User: How can a small protein grip a site that mixes an exposed strand edge, greasy patches and charged side chains? The target is a SpoU-type tRNA/rRNA methyltransferase domain-containing protein from Alphaproteobacteria.

Target sequence: MKGFFGIGVESVSKSMNVGSLFRSGHAFGASFIFTVNANYNTRKGEQSDTSVSTEHIPFYKFPDASSLVLPKLCKLVGVELIDDAVELPSFHHPLQAAYILGPERGNLSSAILEKCSHTVKIPTKFCINLGLAGAIIMYDRMLALGKFPNRPTTSRKTSSAFGLNEKQMKSFEVKTPLAELNELKELTLQDD

Starting 63-residue minibinder: MYEVKIILDGKNFELEAATKQSIKKKILRTYLIFKSQGDFGDKAFKETKEILKNIDKYVKKLQ

A model of the two together, with the target as the first chain:
């Protein structure tokens, strides 16, 4: 599979909601997680559990919108209840996407919205919990872009997010010459 | 917990992980993800190699 996604938040101050979002992100197979202008102390328990269970997924901290760096072909997708946002059931997820959610009380900044290639909304009467919104977006992406068989008459499925991290890592390696890849990999194996 | 602040091809990254080994793997993944998308050339390769070789110069132990 050539697609990947990242998931992040802007301007959050409460670590509980962010922790659950990032744990869900890891479960859905996010390639990276990130924050923009976050003002909270990462609690040892929340961050340690996330780091241990998915130890190789980068967590980027960006101090502001101008500092936000995404891979060149990765599209920034803002999740925001605004009139010109596309409703999620009709949204075509980019193959390379970074989803960014705003704080529970407030909106994505104009600086972030200007960087968004797309804006999507979950068509609810009110904004919903940050972690729940993120899970809905990531599940919808999985349904829309996953190559699941037709709904079966049995309980077993062949598709799985659990195998995607290894295939994703191989897809990321394709553009790196083998000699360079092996050199960098060897350096990560050295004890310090 | 460790934190690293690095620059790859003029782009600033702040990463964290529980161990130095995990930080190094996250740095490698960052390089590979961006390279796969048409970012990063020889400069970023050399920078990544330098950082991985000398990780102690770049990490800060949190707490």
């Amino acid at each position: 599979m050539k697609g990947f996604f990242g998931i992040g938040v802007e301007s959050v101050s409460k670590s509980m909601n962010v922790g659950s979002l990032f744990r869900s992100g890891h479960a859905f197979g996010a390639s990276f997680i990130f924050t923009v202008n976050a003002n909270y102390n990462t609690r040892k328990g929340e961050q340690s559990d996330t780091s241990v269970s998915t130890e190789h997924i980068p967590f980027y901290k960006f101090p502001d919108a101008s500092s936000l760096v995404l891979p060149k072909l990765c599209k920034l997708v803002g999740v925001e209840l605004i009139d010109d946002a596309v409703e999620l059931p009709s949204f075509h997820h980019p193959l390379q996407a970074a989803y960014i959610l705003g704080p529970e009380r407030g909106n994505l900044s104009s600086a972030i919205l200007e960087k968004c290639s797309h804006t999507v909304k979950i068509p609810t009467k009110f904004c919903i919990n940050l972690g729940l919104a993120g899970a809905i977006i990531m599940y919808d992406r999985m349904l829309a872009l996953g190559k699941f068989p037709n709904r079966p008459t049995t309980s077993r499925k062949t598709s799985s997010a659990f195998g995607l991290n290894e295939k994703q890592m191989k897809s990321f390696e394709v553009k790196t010459p083998l000699a360079e890849l092996n050199e960098l990999k060897e350096l990560t194996l050295q004890d310090d | 917990m460790y934190e690293v602040k690095i620059i790859l091809d003029g782009k600033n990254f702040e990463l964290e992980a529980a161990t130095k080994q995990s930080i190094k793997k996250k740095i490698l993944r960052t390089y590979l993800i961006f390279k796969s998308q048409g970012d990063f050339g020889d400069k970023a390769f050399k920078e990544t190699k330098e950082i991985l070789k000398n990780i102690d110069k770049y990490v800060k132990k949190l707490q």

Advisor: It has to satisfy backbone hydrogen bonds and cover nonpolar surface without burying unpaired charges. All structures and binding outcomes here are computed rather than measured.

User: Rate R29E with F34L as positive, negative, or null for affinity.

Advisor: Strongly negative, most likely. In the binder's first helix, Arg29 hydrogen-bonds to the backbone of target His56, while Phe34 rests on target Val69, Leu70 and Pro71. The variant has no reliable placement, so either charge reversal or losing the ring could be responsible.

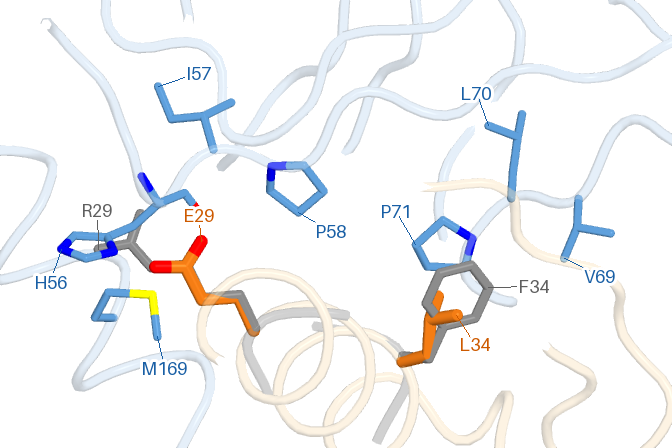
R29E and F34L overlaid on the earlier pose near target His56 and Pro71, with old side chains gray, new ones orange and target residues blue. In every panel, a dashed line is a polar contact in that particular model; the text counts only contacts that most of the models share.

User: What's the verdict on T30S with Y31F?

Advisor: Unfavourable, with weaker predicted binding. Both first-helix positions keep their target partners, Tyr60 and Leu184 respectively, but binder Ile33 loses target Pro71. Trimming a methyl and a hydroxyl may loosen the packing indirectly.

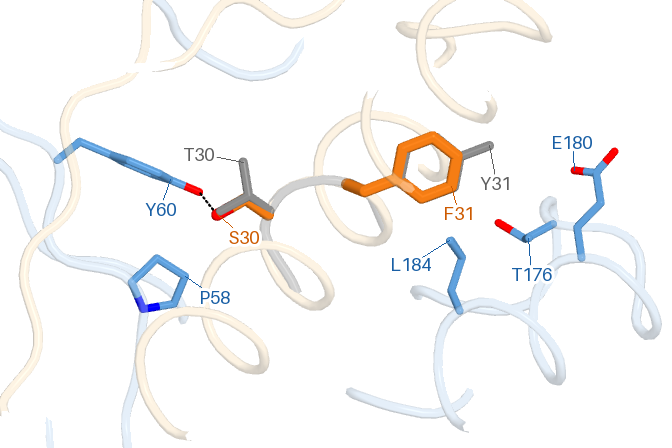
T30S and Y31F beside target Tyr60, Glu180 and Leu184.

User: Give me a call on N12D with G38D: keep, cut, or indifferent?

Advisor: Cut; modelled binding worsens. Binder position 12, on the second strand, only grazes the target either way, and the binder's loop Asp38 gains a salt bridge to target Lys175. These contacts don't explain the decline.

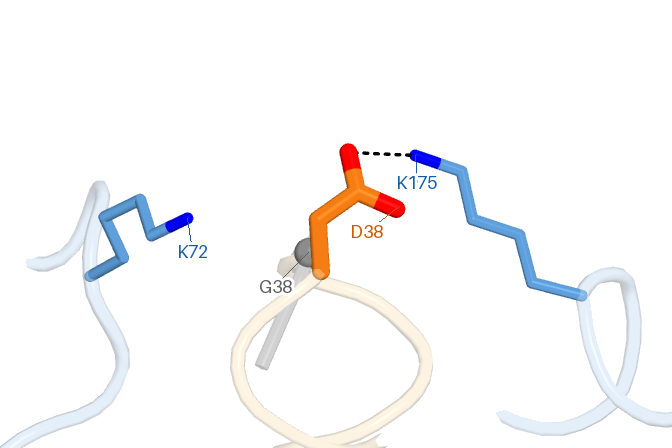
G38D near target Lys72 and Lys175.

User: Which direction does affinity move with E14I and Q21K?

Advisor: Upward in the prediction, making this the incumbent, the design that further swaps build on. Binder Ile14 preserves the strand's backbone bond to target Lys61 and adds packing against target Pro63, while binder Glu3 gains a salt bridge to that lysine. In the first helix, Q21K gives up a bond to target Gln190. The added contacts plausibly outweigh that loss, though neither swap is isolated.

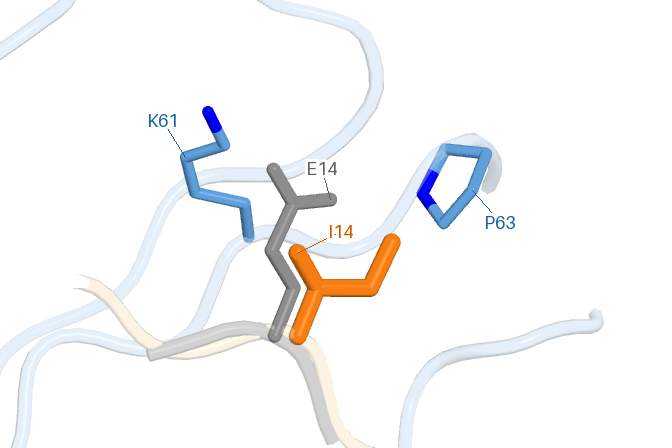
E14I beside target Lys61 and Pro63.

User: Should K21Q, F34N and Q37E together be avoided?

Advisor: Yes, predicted binding drops sharply. Binder Gln21 regains its bond, but Asn34 leaves the target's Val69 to Pro71 patch, and Glu37 loses target Phe4, Pro71 and Leu73 as the binder shifts. Added polarity probably suits this greasy surface poorly.

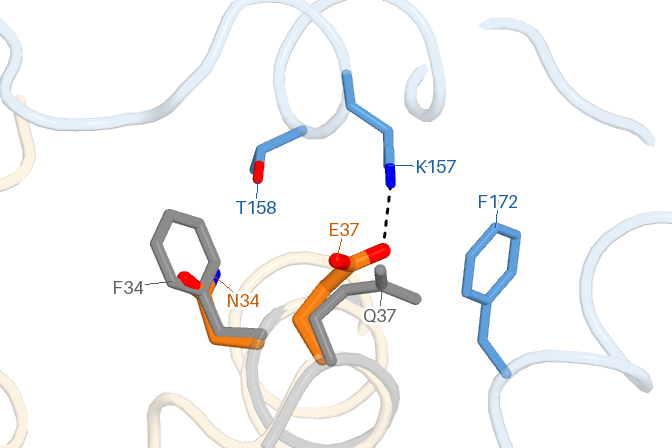
Q37E and F34N near target Thr158 and Phe172, with the old binder overlaid on the new pose.

User: How do you rate F34D with F45S?

Advisor: Very negative, most likely, with no dependable pose. Binder Phe34 covers the target's Val69 patch, and Phe45, in the binder's second helix, lies against target Glu180 and Leu184. Small polar replacements presumably strip nonpolar cover from both places.

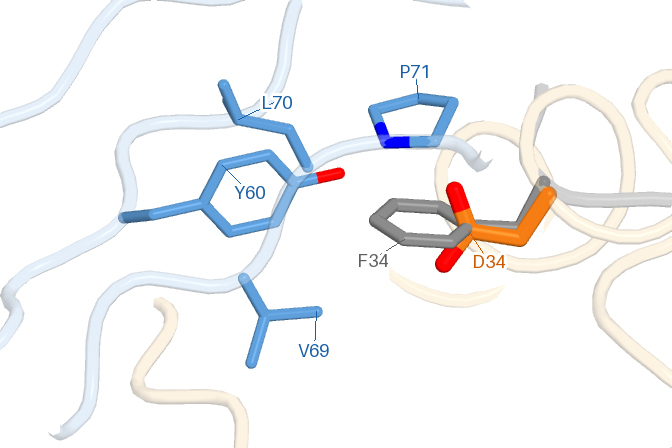
F34D overlaid on the earlier pose beside target Val69, Leu70 and Pro71.

User: Your verdict on L15K, E16D and K20F?

Advisor: Unfavourable, with far weaker computed binding. On the binder's second strand, Leu15 touches target Tyr60 and Glu16 pairs with target Lys61; binder Lys20, in the first helix, hardly reaches the target. The variant's placement is uncertain, but a new charge and a shorter acid may disturb the strand's fit.

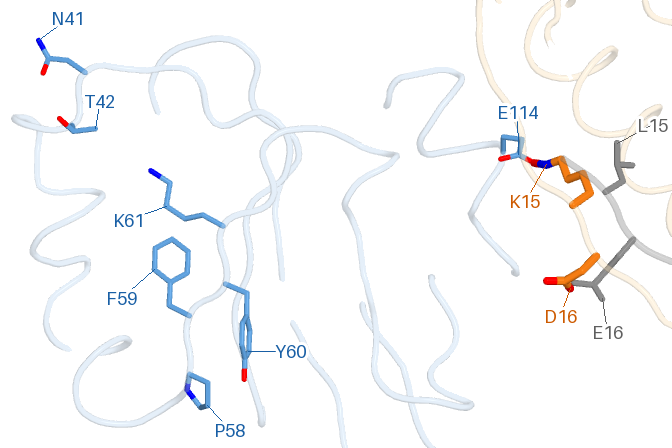
E16D and L15K near target Phe59, Tyr60 and Lys61.

User: Keep, cut, or indifferent on E3D with L15T?

Advisor: Cut; predicted binding worsens greatly. Asp3, on the binder's first strand, retains the salt bridge to target Lys61. Binder Thr15 trades packing on target Tyr60 for a bond to the backbone of target Phe59, which suggests that nonpolar contact is worth more here.

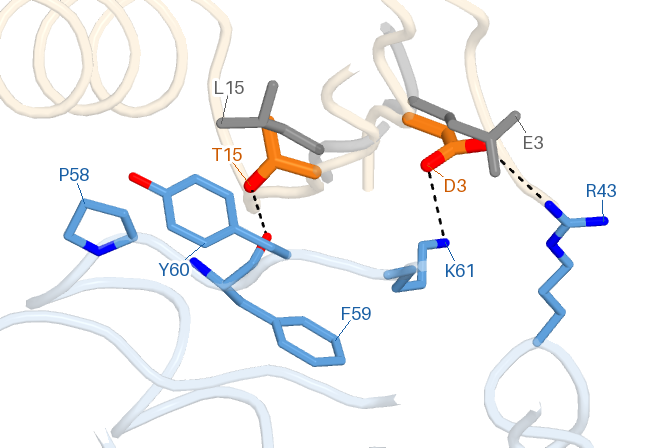
L15T and E3D near target Phe59, Tyr60 and Lys61.

User: Which way does affinity go with K25D, L32D and L52K?

Advisor: Upward, as modelled, and all three enter the incumbent. These helix positions lose their steady target contacts: 25 with His56, 32 with Phe172 and its neighbours, and 52 with Leu184, Leu187 and Thr188. The binder repositions, its Lys26 bonding to target Thr54 and its Ile33 reaching target Phe4. The new seating may help, but the contacts don't clearly explain the gain.

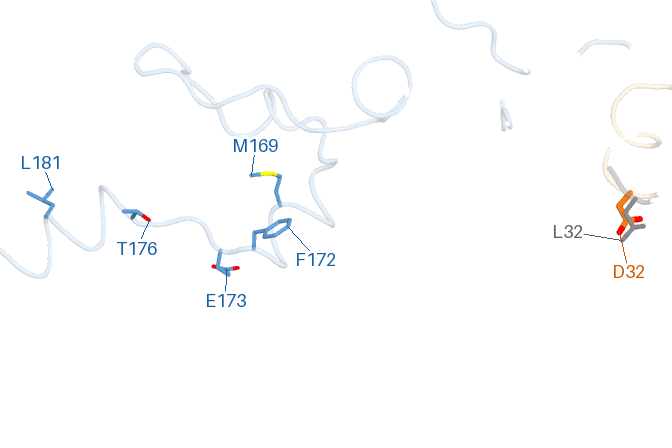
L32D near target Phe172, Thr176 and Leu181.

User: Should I avoid F13W, L15R and I33M?

Advisor: As a set, yes; expected binding falls steeply. Binder Phe13 and Leu15 both lean on target Tyr60, while binder Ile33 meets target Phe4 and Ser31. No trustworthy pose emerges, so crowding or charge beside the tyrosine is only a possible cause.

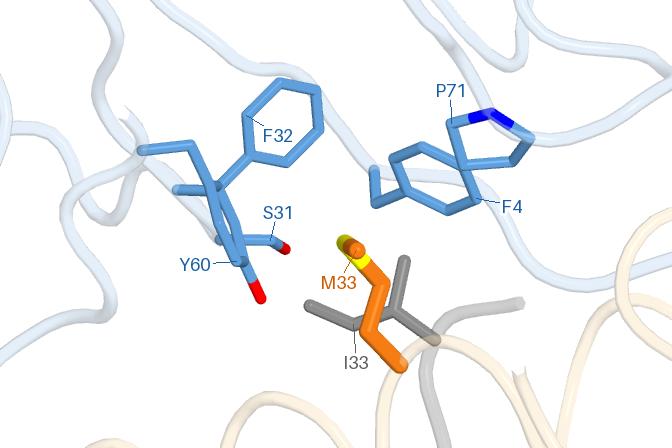
I33M near target Phe4, Phe32, Tyr60 and Pro71.

User: Positive, negative, or null for F13I with E16N?

Advisor: Heavily negative, by prediction. In the incumbent, Phe13 covers target Tyr60 and Val69, and Glu16 bonds to the backbone of target Phe59 while pairing with target Lys61. Removing both ring and charge may undermine the strand's hold, though the variant cannot be placed with confidence.

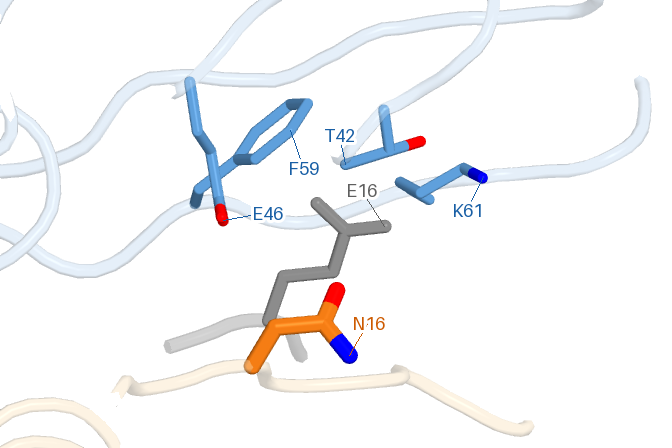
E16N near target Thr42, Phe59 and Lys61.

User: What's the verdict on K11R, L15K and Q63E?

Advisor: Unfavourable, with much weaker modelled binding and no settled pose. Beforehand, binder Lys11 touches target Val69, Leu15 touches target Tyr60, and the terminal Gln63 bonds to target Arg43. Every variant replacing binder Leu15 fares badly, which implicates that position, although other swaps always accompany it.

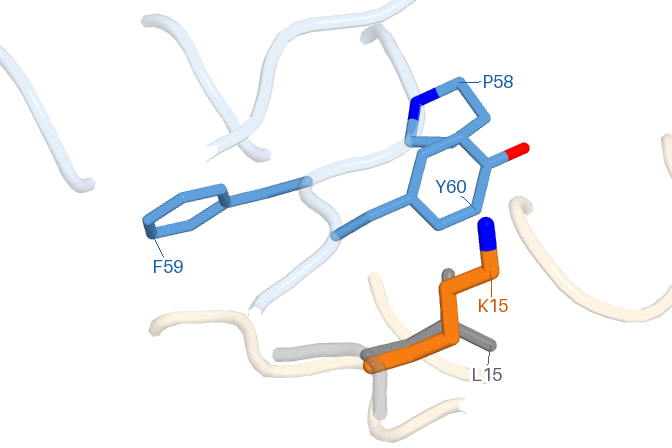
L15K overlaid on the earlier pose beside target Pro58, Phe59 and Tyr60.

User: Give me a call on I14L, K26E and I33V.

Advisor: Indifferent; predicted binding is about flat, so the incumbent stays. Binder Leu14 keeps its backbone bond but loses target Pro63. Binder Glu26 bonds to target Phe59 instead of Thr54 and packs less, while binder Val33 exchanges target Ser31 for Pro71. Gains and losses may cancel.

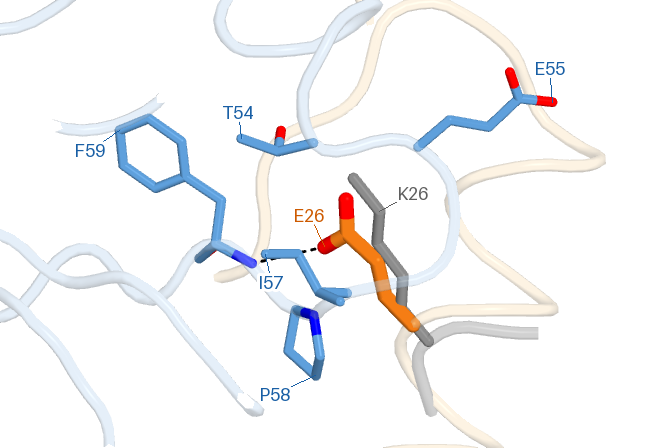
K26E near target Thr54, Pro58 and Phe59.

User: Where does affinity move with T30V and F34Y?

Advisor: Far downward in the prediction, and the pose is unresolved. Valine lacks the hydroxyl that binder Thr30 can offer target Tyr60, while tyrosine brings one to the target's nonpolar Val69 patch. Either mismatch could matter despite the similar shapes.

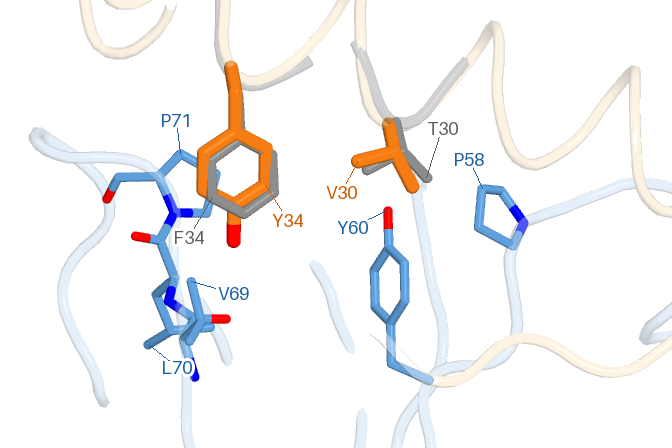
F34Y and T30V overlaid on the earlier pose near target Tyr60, Val69 and Pro71.

User: Should K26M with I33M be avoided?

Advisor: No, the pair boosts predicted binding and joins the incumbent. In the first helix, Met26 gives up the bond to target Thr54 but lies along target Glu55 through Pro58. Binder Met33 keeps target Phe4, leaves Ser31 and adds Phe32, Tyr60 and Pro71 as the pose adjusts. Flexible nonpolar chains plausibly mould to these surfaces, which suggests the earlier loss involving I33M comes from its companion swaps.

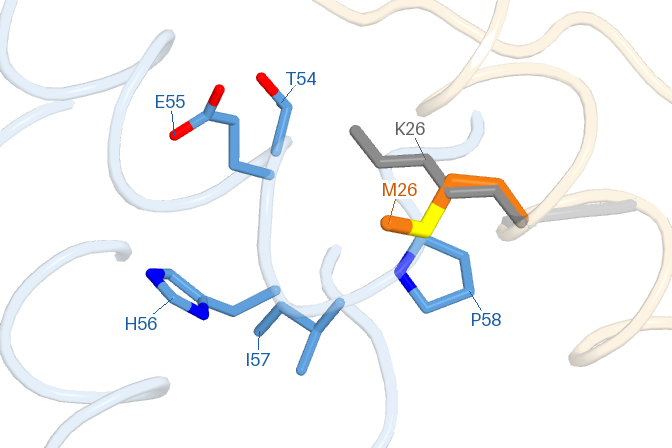
K26M beside target Thr54 through Pro58, with the old binder overlaid on the new pose.

User: Rate A17L with Y31M.

Advisor: Strongly negative, most likely. Binder strand position 17 only brushes target Thr54 either way. Binder Tyr31 bonds to target Glu180 and rests on target Leu184, whereas Met31 holds neither. The binder also shifts, costing its Ile14 the packing on target Lys61 and Pro63. Losing the tyrosine may unseat the helix.

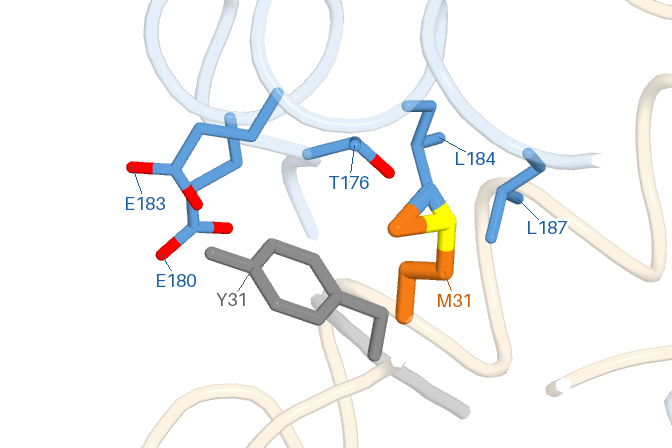
Y31M near target Glu180 and Leu184.

User: Which design comes out best, and what does this target want?

Advisor: The best carries E14I, Q21K, K25D, K26M, L32D, I33M and L52K. It is predicted to bind far better than the start, with a confidently modelled interface.

Final sequence: MYEVKIILDGKNFILEAATKKSIKDMILRTYDMFKSQGDFGDKAFKETKEIKKNIDKYVKKLQ

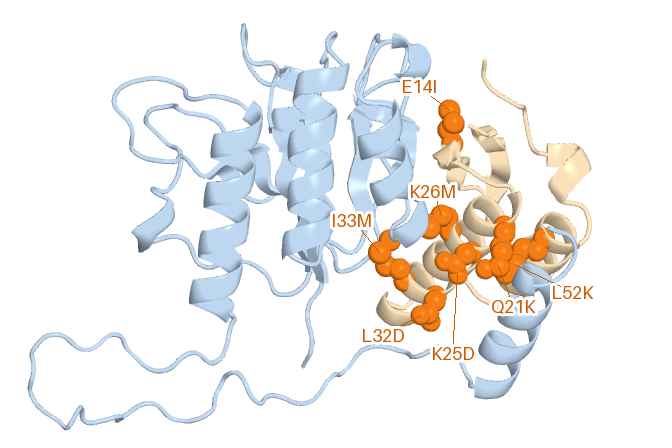
The whole final complex, with the target pale blue, the binder pale orange and side chains that differ from the start as orange spheres.

The predictions favour a binder strand paired with the backbone of target Phe59 and Lys61. Along it, the binder's nonpolar Phe13, Ile14 and Leu15 cover target Tyr60, Pro63 and Val69, while acids at binder positions 3 and 16 pair with target Lys61.

On the binder's first helix, they favour flexible nonpolar chains at 26 and 33, phenylalanine at 34, and hydrogen bonds from Arg29, Thr30 and Tyr31 to target His56, Tyr60 and Glu180. Binder Leu28 and Phe45 cover target Leu184. Charge is tolerated at binder positions 25, 32 and 52, the last two ending up bonded to target Thr176 and Thr188.

They disfavour polar or charged residues at binder positions 15 and 34, and variants that remove the rings at 13, 31, 34 or 45. Because the swaps come in groups, each single-position preference remains an inference.